# A minibinder for a DUF4397 domain-containing protein

The target is a DUF4397 domain-containing protein from a Caloramator species.

Target sequence: MKSGISYIRILHASPNSPAVDVYANDKLIAKNLSYRGFTPYIGVPEGQYRVKVFATGTKEKPVLDTELSLPGNASYTIAAIGNPNEISLFPIVEHQKSLSPGKLFLRFAHLSPNAPSVDIVTTDGKKLFEDISYKEVDDYIEVNPGTYSIKINPSGTNNTVLFVPNIRLLPNRYYTIYAVGLVGGKPSLQVLIPLDGTSYLRE

Starting binder sequence: SEEESAKTIARLVKEYAKENGYSEDEAEELAERAYYYISSYNIYGGDDPYYGFANFTEDDVKELFDKLVDIWNL

Computed backbone of the complex, before any changes:
């Protein structure tokens, strides 16, 4: 455990926004980050940060100017979310949780700005996550490794808005499923399933 | 493939670290972090599915290395 350090990465989850440059306290922390992209984790001291987001190649007017508090001893995915005229930063802590050997943790983050609340259901009918609204993160569940096919349904319906076959999940890892994009629009609704930093960031 | 690209980039990061004075153990840790960064990027579903970083180049190795080694101080 590294005392006083937070590990952060930036995820661009703002559909139809241009690529961005991100500064924290006037230091560049993401350059030319495009929609669906994420940075590597970097370690930063705990503290208060002034975060400015610019459309790449500009420095006159940030599209976002906000403050972020990072408490240390934690890993974060900081998502740029929302439609272009309502872009915001959404920090998602990747907390540690005791994992049974050979199992994995899976959680869901709803980052699709026009989607209703959703259920995440396996093809055999198991609800993995239920009634998750935009800007909500449902906590880790422990599941077996293997290949999963999932449906994303508006809550309380059997009307599938996204079917995702053949997701391979490996043991001893922490995954977050990020729903991004637009229902009935472009870019279309998709999921991003990166490893959380808890999976491989040590010390 | 994305897996082969991730292994290649990780090996190049390790070699670059050793050329820049890092110990074998430090270079291996940086290579592991590079591997997981490259291989963890998966996109599923939609009209435009995209799996991993198939086009990561050697020019990207230095930039990745620099990001992995620095404790960014604000």
């Amino acid at each position: 455990m590294k005392s006083g350090i937070s590990y952060i990465r930036i995820l661009h989850a703002s559909p139809n926004s241009p690529a961005v440059d991100v500064y924290a306290n006037d230091k560049l922390i993401a350059k030319n980050l495009s929609y669906r992209g994420f940075t590597p984790y970097i370690g930063v001291p705990e503290g208060q940060y002034r975060v400015k987001v610019f459309a790449t190649g500009t420095k006159e007017k940030p599209v976002l100017d906000t403050e972020l508090s990072l408490p240390g001893n934690a890993s974060y995915t900081i998502a740029a979310i929302g439609n272009p005229n309502e872009i915001s930063l959404f920090p998602i802590v990747e907390h540690q949780k005791s994992l049974s050997p050979g199992k994995l943790f899976l959680r869901f983050a709803h980052l699709s700005p026009n989607a209703p609340s959703v259920d995440i259901v396996t093809t055999d009918g198991k609800k993995l996550f239920e009634d998750i609204s935009y800007k909500e993160v449902d906590d880790y569940i422990e599941v077996n490794p293997g290949t999963y096919s999932i449906k994303i349904n508006p809550s309380g319906t059997n009307n599938t808005v996204l079917f995702v076959p053949n997701i391979r999940l490996l043991p001893n890892r922490y995954y977050t499923i990020y729903a991004v994009g637009l229902v009935g629009g472009k870019p279309s609704l998709q999921v991003l399933i990166p490893l959380d930093g808890t999976s491989y960031l040590r010390e | 493939s994305e897996e082969e690209s991730a292994k290649t980039i990780a090996r190049l990061v390790k070699e670059y670290a050793k050329e820049n004075g890092y110990s074998e153990d430090e270079a291996e840790e940086l290579a592991e972090r590079a591997y997981y960064y490259i291989s963890s990027y998966n996109i599923y579903g939609g009209d435009d599915p995209y799996y991993g970083f198939a086009n990561f180049t050697e020019d990207d190795v230095k930039e990745l290395f620099d990001k992995l080694v620095d404790i960014w101080n604000l």

All structures and effects described here come from computation, and none was measured in the laboratory.

Step 1. The first mutation puts glutamine in place of Tyr36, a residue of the binder's second helix that rests against the target's Leu195 and Tyr200. Computed binding goes down relative to the starting design, and the variant cannot be placed reliably on the target. A leucine and a tyrosine offer a largely nonpolar surface, which an aromatic ring probably covers better than a flexible, polar amide.

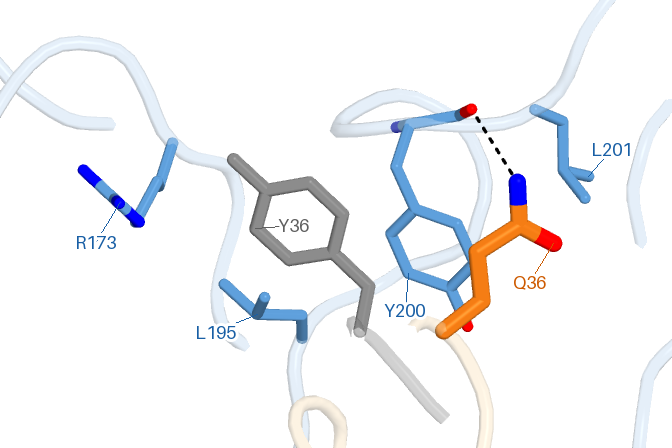
Glutamine in place of binder Tyr36 near the target's Arg173, Leu195, Tyr200 and Leu201, with the old side chain gray, the new one orange and target residues blue. Here and below, any dashes link polar atoms that lie close in one sampled model; the text counts only contacts that most of the models share.

Step 2. The binder receives aspartate in place of Arg33, tyrosine in place of Asn42, threonine in place of Leu64 and valine in place of Leu68. Arg33, in the second helix, hydrogen-bonds to the backbone of the target's Tyr41, and loop residue Asn42 pairs its backbone with that of the target's Ile193. In the third helix, Leu68 grazes the target's Pro40, while Leu64 has no lasting contact. The predicted effect is negative, and the binding mode becomes uncertain. A short, acidic aspartate is unlikely to reproduce arginine's hydrogen bond, but any of the mutations could contribute.

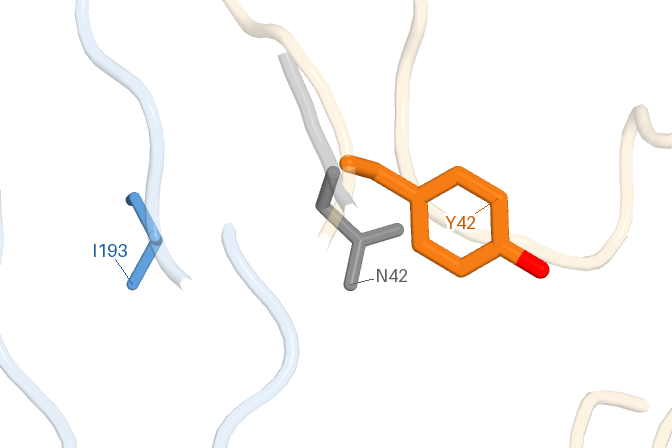
Tyrosine in place of binder Asn42, beside the target's Ile193.

Step 3. The binder's second helix takes valine in place of Ala34, which has no regular partner on the target, and asparagine in place of Tyr36, which lies on the target's Leu195 and Tyr200. Computed binding falls, with no dependable model of the complex. Loss of the ring would fit step 1, although a branched valine may also strain the helix.

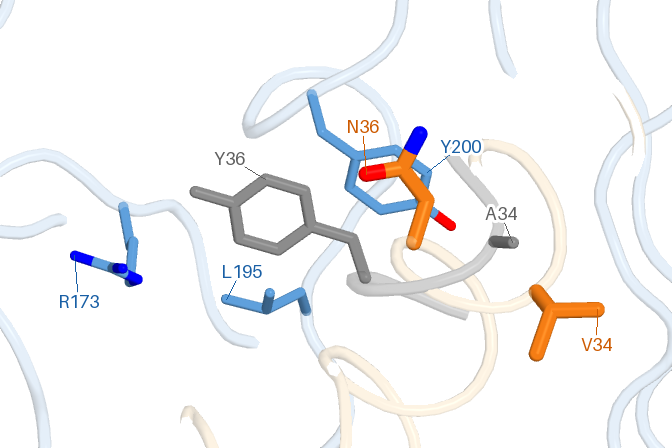
Asparagine in place of binder Tyr36 and valine in place of Ala34, with the target's Arg173, Leu195 and Tyr200.

Step 4. Glutamate goes in place of Asp48, a binder loop residue that holds the target's Arg36 through a salt bridge and a backbone hydrogen bond. The predicted effect is positive, and this variant becomes the best design so far. Glu48 only brushes Arg36. Elsewhere the binder's Arg33 settles against the target's Leu201, and the binder's Tyr41 leaves the target's Gly37. The longer side chain may let the interface resettle, but the contacts do not clearly explain the gain.

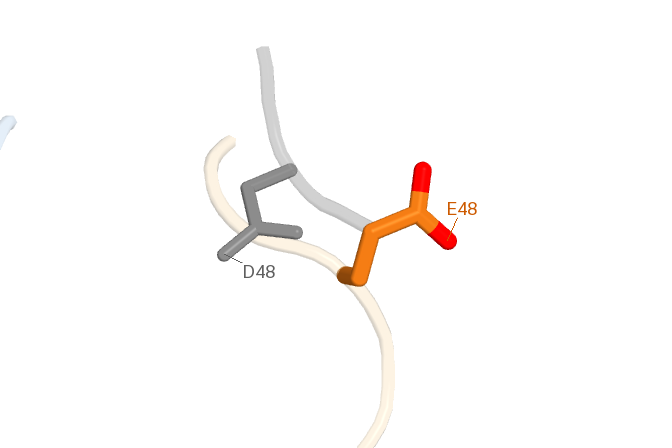
Glutamate in place of binder Asp48, with the old binder superimposed on the new pose and no target residue near enough to draw.

Step 5. With Glu48 carried forward, the binder takes leucine in place of Arg33, which now leans on the target's Leu201. Computed binding drops sharply, and no trustworthy pose emerges. Leucine might seem a natural partner for another leucine, yet the position appears to need arginine's reach, charge or ability to donate hydrogen bonds.

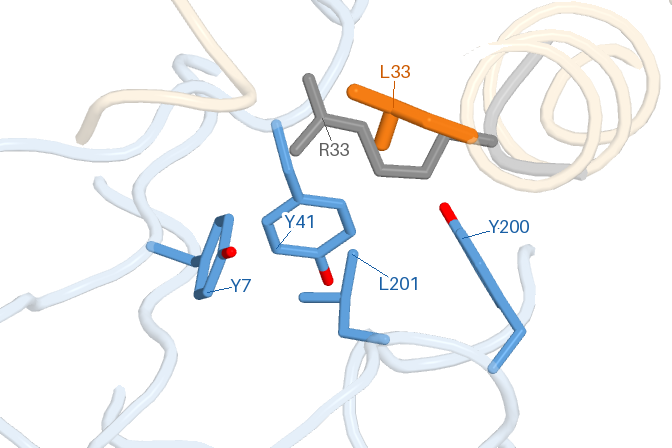
Leucine in place of binder Arg33, superimposed on the earlier design's pose, with the target's Tyr7, Tyr41, Tyr200 and Leu201.

Step 6. This step puts leucine in place of the binder's Tyr41 and methionine in place of its Lys67. The tyrosine, in the loop after the second helix, touches the target's Phe38 and hydrogen-bonds to the backbone of its Arg36. The lysine lies against the target's Pro40. The predicted effect is strongly negative, and the binder's placement is unresolved. Leucine offers neither a ring nor a hydroxyl, which may matter, though its effect cannot be separated from that of methionine.

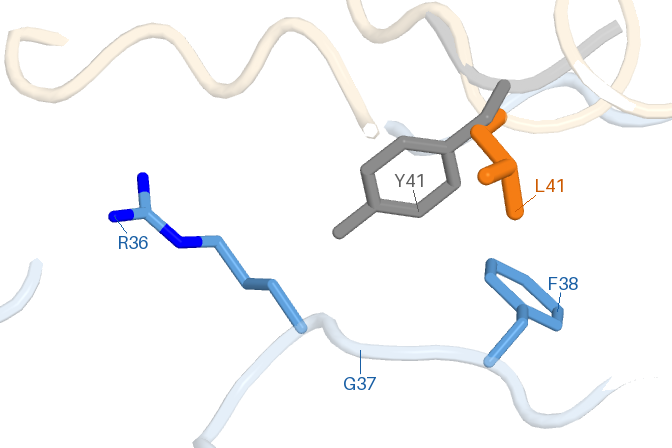
Leucine in place of binder Tyr41, with the target's Arg36, Gly37 and Phe38.

Step 7. The binder's second helix receives serine in place of Tyr37, and its third receives glutamate in place of Asp70. Tyr37 covers the target's Thr39 and Pro40 and hydrogen-bonds to the backbone of Phe38, while Asp70 makes a backbone hydrogen bond with the target's Lys27. Computed binding goes down steeply, leaving no credible pose. Serine is the likelier cause, since it keeps a hydroxyl but lacks the ring that supplies both reach and packing surface.

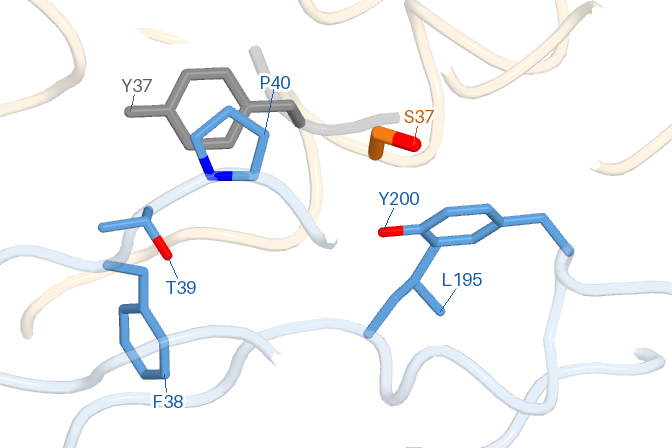
Serine in place of binder Tyr37, with the target's Phe38, Thr39, Pro40, Leu195 and Tyr200.

Step 8. The binder takes glutamate in place of Arg33, lysine in place of Ser40, alanine in place of Leu64 and aspartate in place of Leu68. On the target, Arg33 meets Leu201 and Ser40 meets Leu195, while Leu68 sits against Pro40 and Leu64 skims it. The predicted effect is large and negative, and the complex is poorly defined. Losing Arg33 could suffice, judging from step 5, and placing charges against nonpolar residues probably adds to the cost.

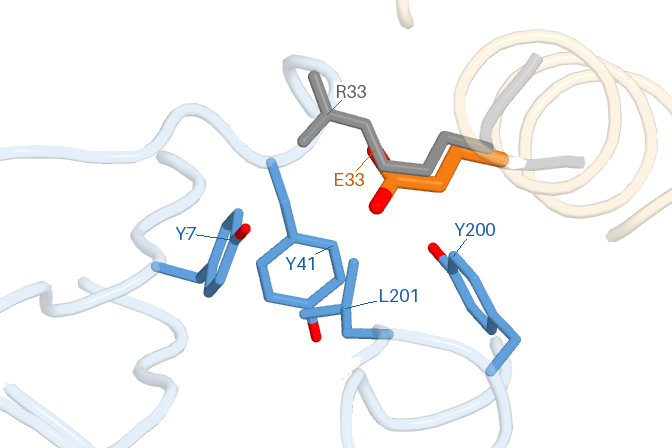
Glutamate in place of binder Arg33, overlaid on the earlier design's pose, with the target's Tyr7, Tyr41, Tyr200 and Leu201.

Step 9. Phenylalanine in place of the binder's Tyr41 removes the hydroxyl from a residue that touches the target's Phe38 and hydrogen-bonds to the backbone of its Arg36. Computed binding is essentially unchanged, so the best design so far keeps tyrosine. Phe41 still meets Phe38, without the hydrogen bond. The binder's Tyr37 and Ser40 also reach Phe38, Ser40 trades the target's Leu195 for Pro194, and the binder's Arg33 leaves the target's Leu201. The hydroxyl seems dispensable, which, together with step 6, suggests that the ring is the useful part.

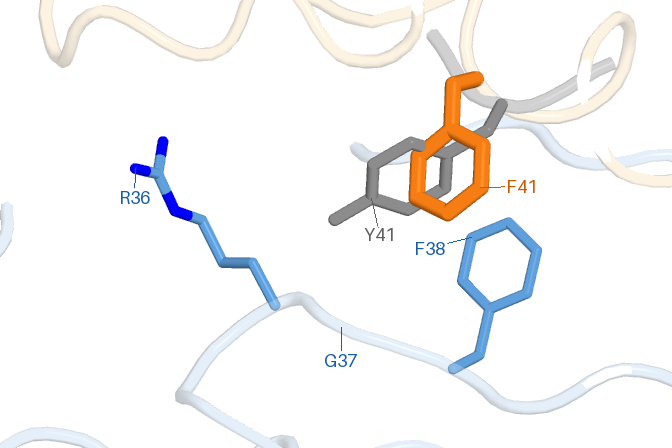
Phenylalanine in place of binder Tyr41, with the target's Arg36, Gly37 and Phe38.

Step 10. The binder's mutations are asparagine in place of Tyr36, aspartate in place of Ser40, tyrosine in place of Asn42 and arginine in place of Leu64. Tyr36 and Ser40 share the target's Leu195, and Tyr36 also meets its Tyr200. Asn42 lightly touches the target's Leu192 and Ile193, as Leu64 does its Pro40. Computed binding falls a long way, and no pose is convincing. Removing the ring while adding a carboxylate beside Leu195 plausibly spoils that nonpolar patch, though no single mutation is isolated.

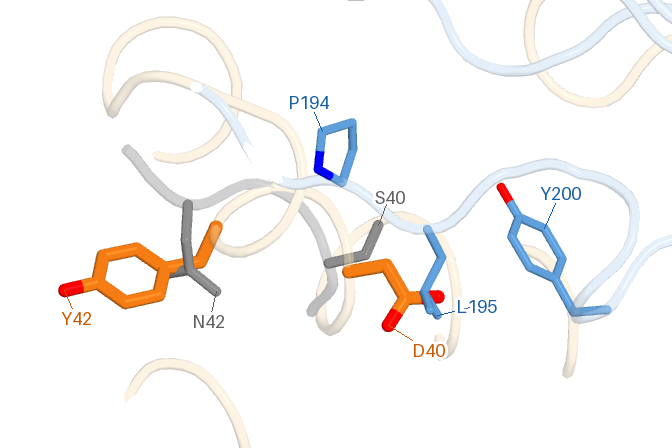
Aspartate in place of binder Ser40 and tyrosine in place of Asn42, overlaid on the earlier design's pose, with the target's Pro194, Leu195 and Tyr200.

Step 11. The binder receives arginine in place of Glu32, histidine in place of Tyr36, leucine in place of Ser40 and histidine in place of Asp70. Among the target's residues, Glu32 forms a salt bridge with Arg202, Tyr36 covers Leu195 and Tyr200, Ser40 adjoins Leu195, and Asp70 has a backbone hydrogen bond with Lys27. The predicted effect is heavily negative, with no reliable binding mode. Arg32 would face a like charge, histidine is smaller and more polar than tyrosine, and leucine may crowd the space that serine fits.

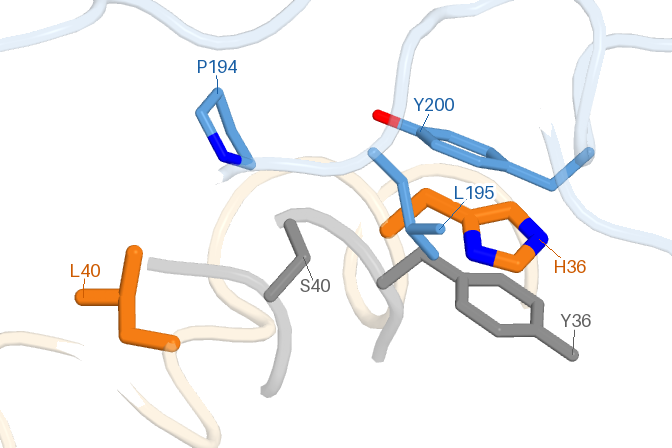
Histidine in place of binder Tyr36 and leucine in place of Ser40, superimposed on the earlier design's pose, with the target's Pro194, Leu195 and Tyr200.

Step 12. The binder's loop takes alanine in place of Gly46, which skims the target's Ser188 and Gln190. Its third helix takes isoleucine in place of Leu64, alanine in place of Leu68 and alanine in place of Ile71. The leucines border the target's Pro40, Leu68 more closely, and Ile71 touches the target's Ile29 and Ile42. Computed binding goes far down, and the pose is uncertain. The alanines may strip too much surface from the helix, or the loop may need glycine's conformational freedom.

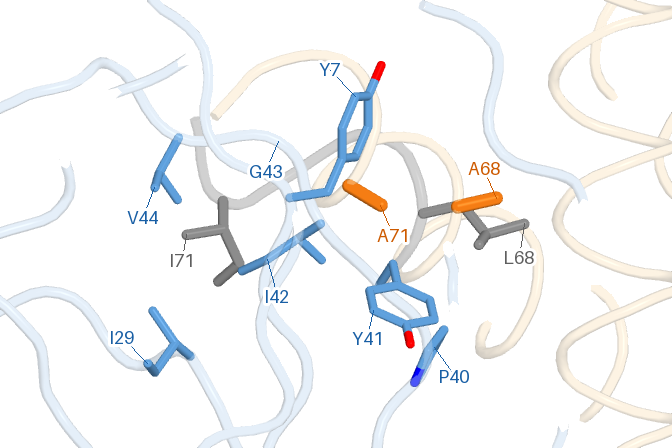
Alanine in place of binder Ile71 and Leu68, overlaid on the earlier design's pose, with target residues including Ile29, Pro40 and Ile42.

Step 13. The binder takes glutamine in place of Tyr44 and glutamate in place of Ile71. Tyr44, in the loop, lies against the target's Val164, Ile167 and Ile193 and pairs its backbone with Val191, while Ile71 meets the target's Ile29 and Ile42. Computed binding goes up, and both mutations join the best design so far. The pose shifts, bringing Gln44 to the target's Leu192, Glu71 to its Pro40 and Ile42, and the binder's Ile43 to its Ile167. The binder's Tyr41 regains the target's Gly37 and moves its hydrogen bond from the Arg36 backbone to that of Phe38. The binder's Arg33 and Ser40 lose the target's Leu201 and Leu195, respectively. Glutamate's methylene groups may preserve some packing, but the contacts leave the gain largely unexplained, and neither mutation can be credited alone.

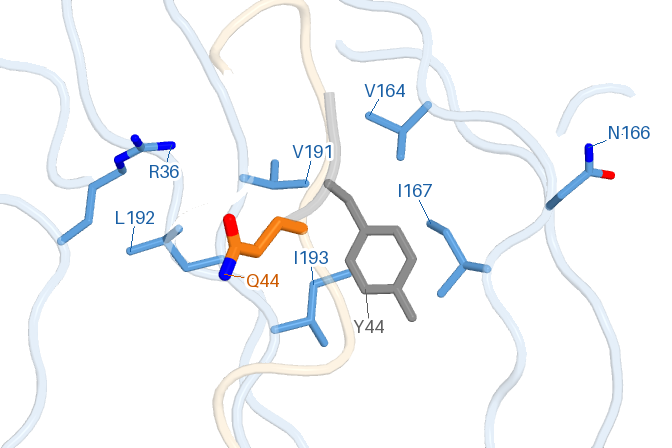
Glutamine in place of binder Tyr44, with target residues including Val164, Ile167, Val191, Leu192 and Ile193.

Step 14. The binder now receives glutamate in place of Ser39, tyrosine in place of Gln44, aspartate in place of Glu48 and glutamate in place of Lys67. Ser39 and Lys67 only graze the target's Leu195 and Pro40, respectively, and Gln44 touches its Leu192. Glu48 lies against the target's Pro187 and Gln190 and hydrogen-bonds to its Ser188. The predicted effect is positive, and this set becomes the best design so far, with Glu71 retained. In a newly shifted pose, Glu39 forms a salt bridge with the target's Arg173, and Glu67 rests on its Pro40. Tyr44 recovers its original contacts, and Asp48 its salt bridge with the target's Arg36. The binder's Glu29 and Tyr37 gain the target's Arg202 and Phe38, respectively, while the new contacts that the binder's Tyr41 and Ile43 made in step 13 disappear. Added charge pairing and restored aromatic packing probably share the benefit.

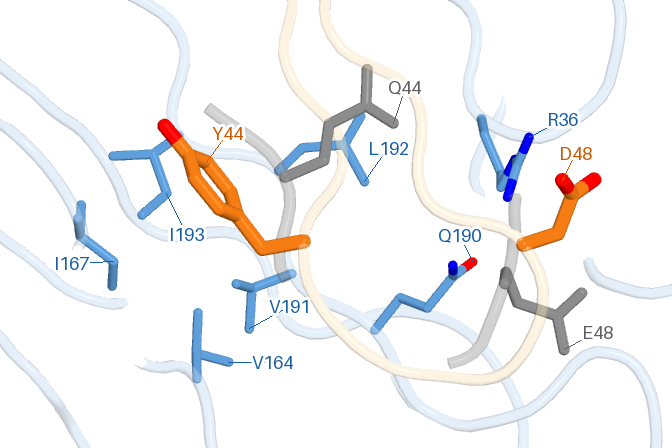
Tyrosine in place of binder Gln44 and aspartate in place of Glu48, with target residues including Arg36, Val164, Ile167, Gln190 and Ile193.

Step 15. This variant of the binder has aspartate in place of Glu29, asparagine in place of Tyr36, proline in place of Gly46 and glycine in place of Ala54. Glu29 forms a salt bridge with the target's Arg202, and Tyr36 covers its Leu195 and Tyr200. Gly46 brushes the target's Leu162 and the stretch from Ser188 to Gln190, while Ala54 makes no persistent contact. Computed binding plunges, and the binder finds no dependable placement. The missing ring is again a suspect, and proline may force the loop out of shape.

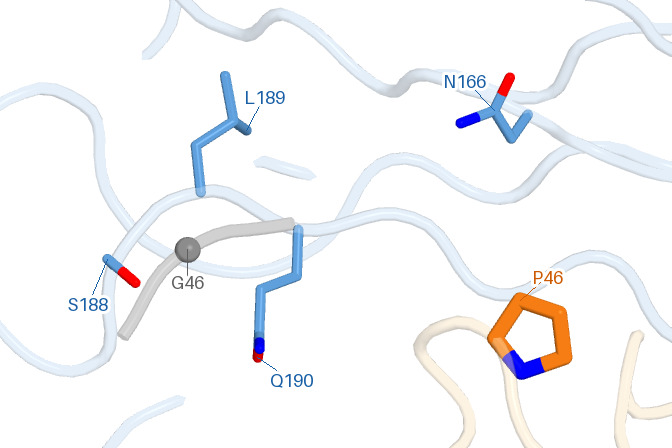
Proline in place of binder Gly46, superimposed on the earlier design's pose, with the target's Asn166, Ser188, Leu189 and Gln190.

Step 16. The binder takes lysine in place of Glu28, which has no lasting contact with the target, and tyrosine in place of Leu64, which now sits against the target's Pro40. The predicted effect is strongly negative. Neither new side chain engages the target steadily. The binder's Glu29 loses the target's Arg202, and Glu67 loses Pro40. The binder's Trp72 reaches that proline and its Tyr41 hydrogen-bonds to the backbone of the target's Arg36, apparently without compensating. The bulky tyrosine may displace the third helix, or Lys28 may disturb the neighboring salt bridge.

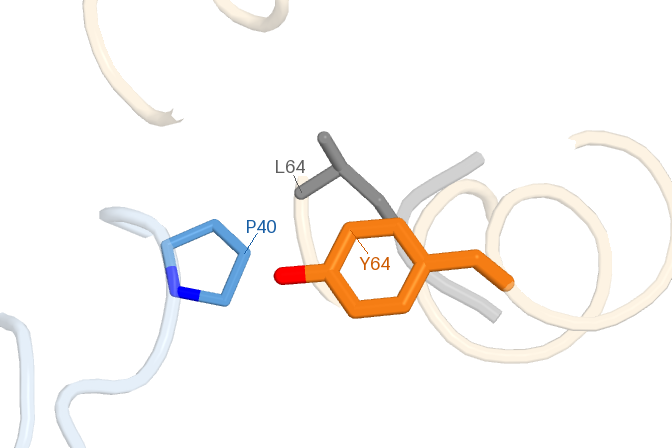
Tyrosine in place of binder Leu64, with the target's Pro40.

The best design overall comes from step 14. It differs from the start only by glutamate in place of Ser39, Lys67 and Ile71, yet its computed binding is far better and its interface is predicted with confidence.

Final binder sequence: SEEESAKTIARLVKEYAKENGYSEDEAEELAERAYYYIESYNIYGGDDPYYGFANFTEDDVKELFDELVDEWNL

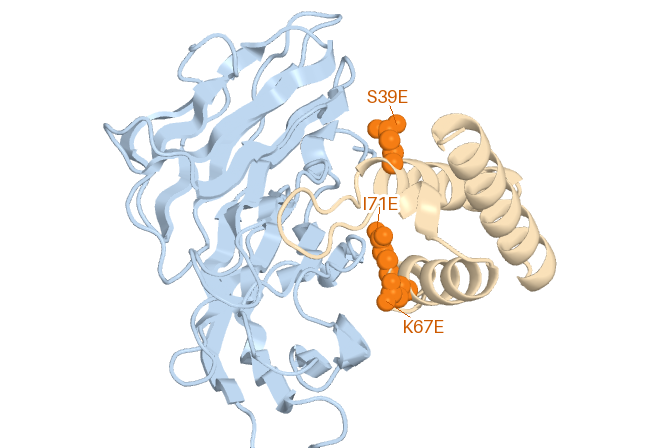
The whole final complex, with the target pale blue, the binder pale orange and the side chains that differ from the start as orange spheres.

Against this target, the predictions favor a binder with aromatic rings on the nonpolar patches: Tyr36 on the target's Leu195 and Tyr200, Tyr37 along its Phe38 to Pro40, and tyrosine or phenylalanine at position 41 against Phe38. They also favor the binder's Arg33, which in the final model hydrogen-bonds to the backbone of the target's Tyr41 and touches its Tyr200. The evidence is firmest for Tyr36 and Arg33, where single replacements lower computed binding. The binder's Ile43 and Tyr44 cover the target's strands around Val191, although glutamine at position 44 is tolerated in one combination.

Around these contacts, the predictions favor acidic binder residues facing the target's basic ones: Glu29 and Glu32 with Arg202, Glu39 with Arg173, Asp47 with Lys186, Asp48 with Arg36, and Asp70 with Lys27. Position 48 also accepts glutamate, which is preferred in the starting background. In the binder's third helix, Leu64, Glu67 and Leu68 surround the target's Pro40, and Glu71 rests on its Ile42.

The predictions argue against replacing the binder's Arg33 or putting smaller polar residues at position 36. More tentatively, since these mutations come only in groups, they disfavor removing the rings at positions 37 and 41, enlarging Ser40, Asn42 or Gly46, replacing the leucines at positions 64 and 68, and adding positive charge near the target's Arg202.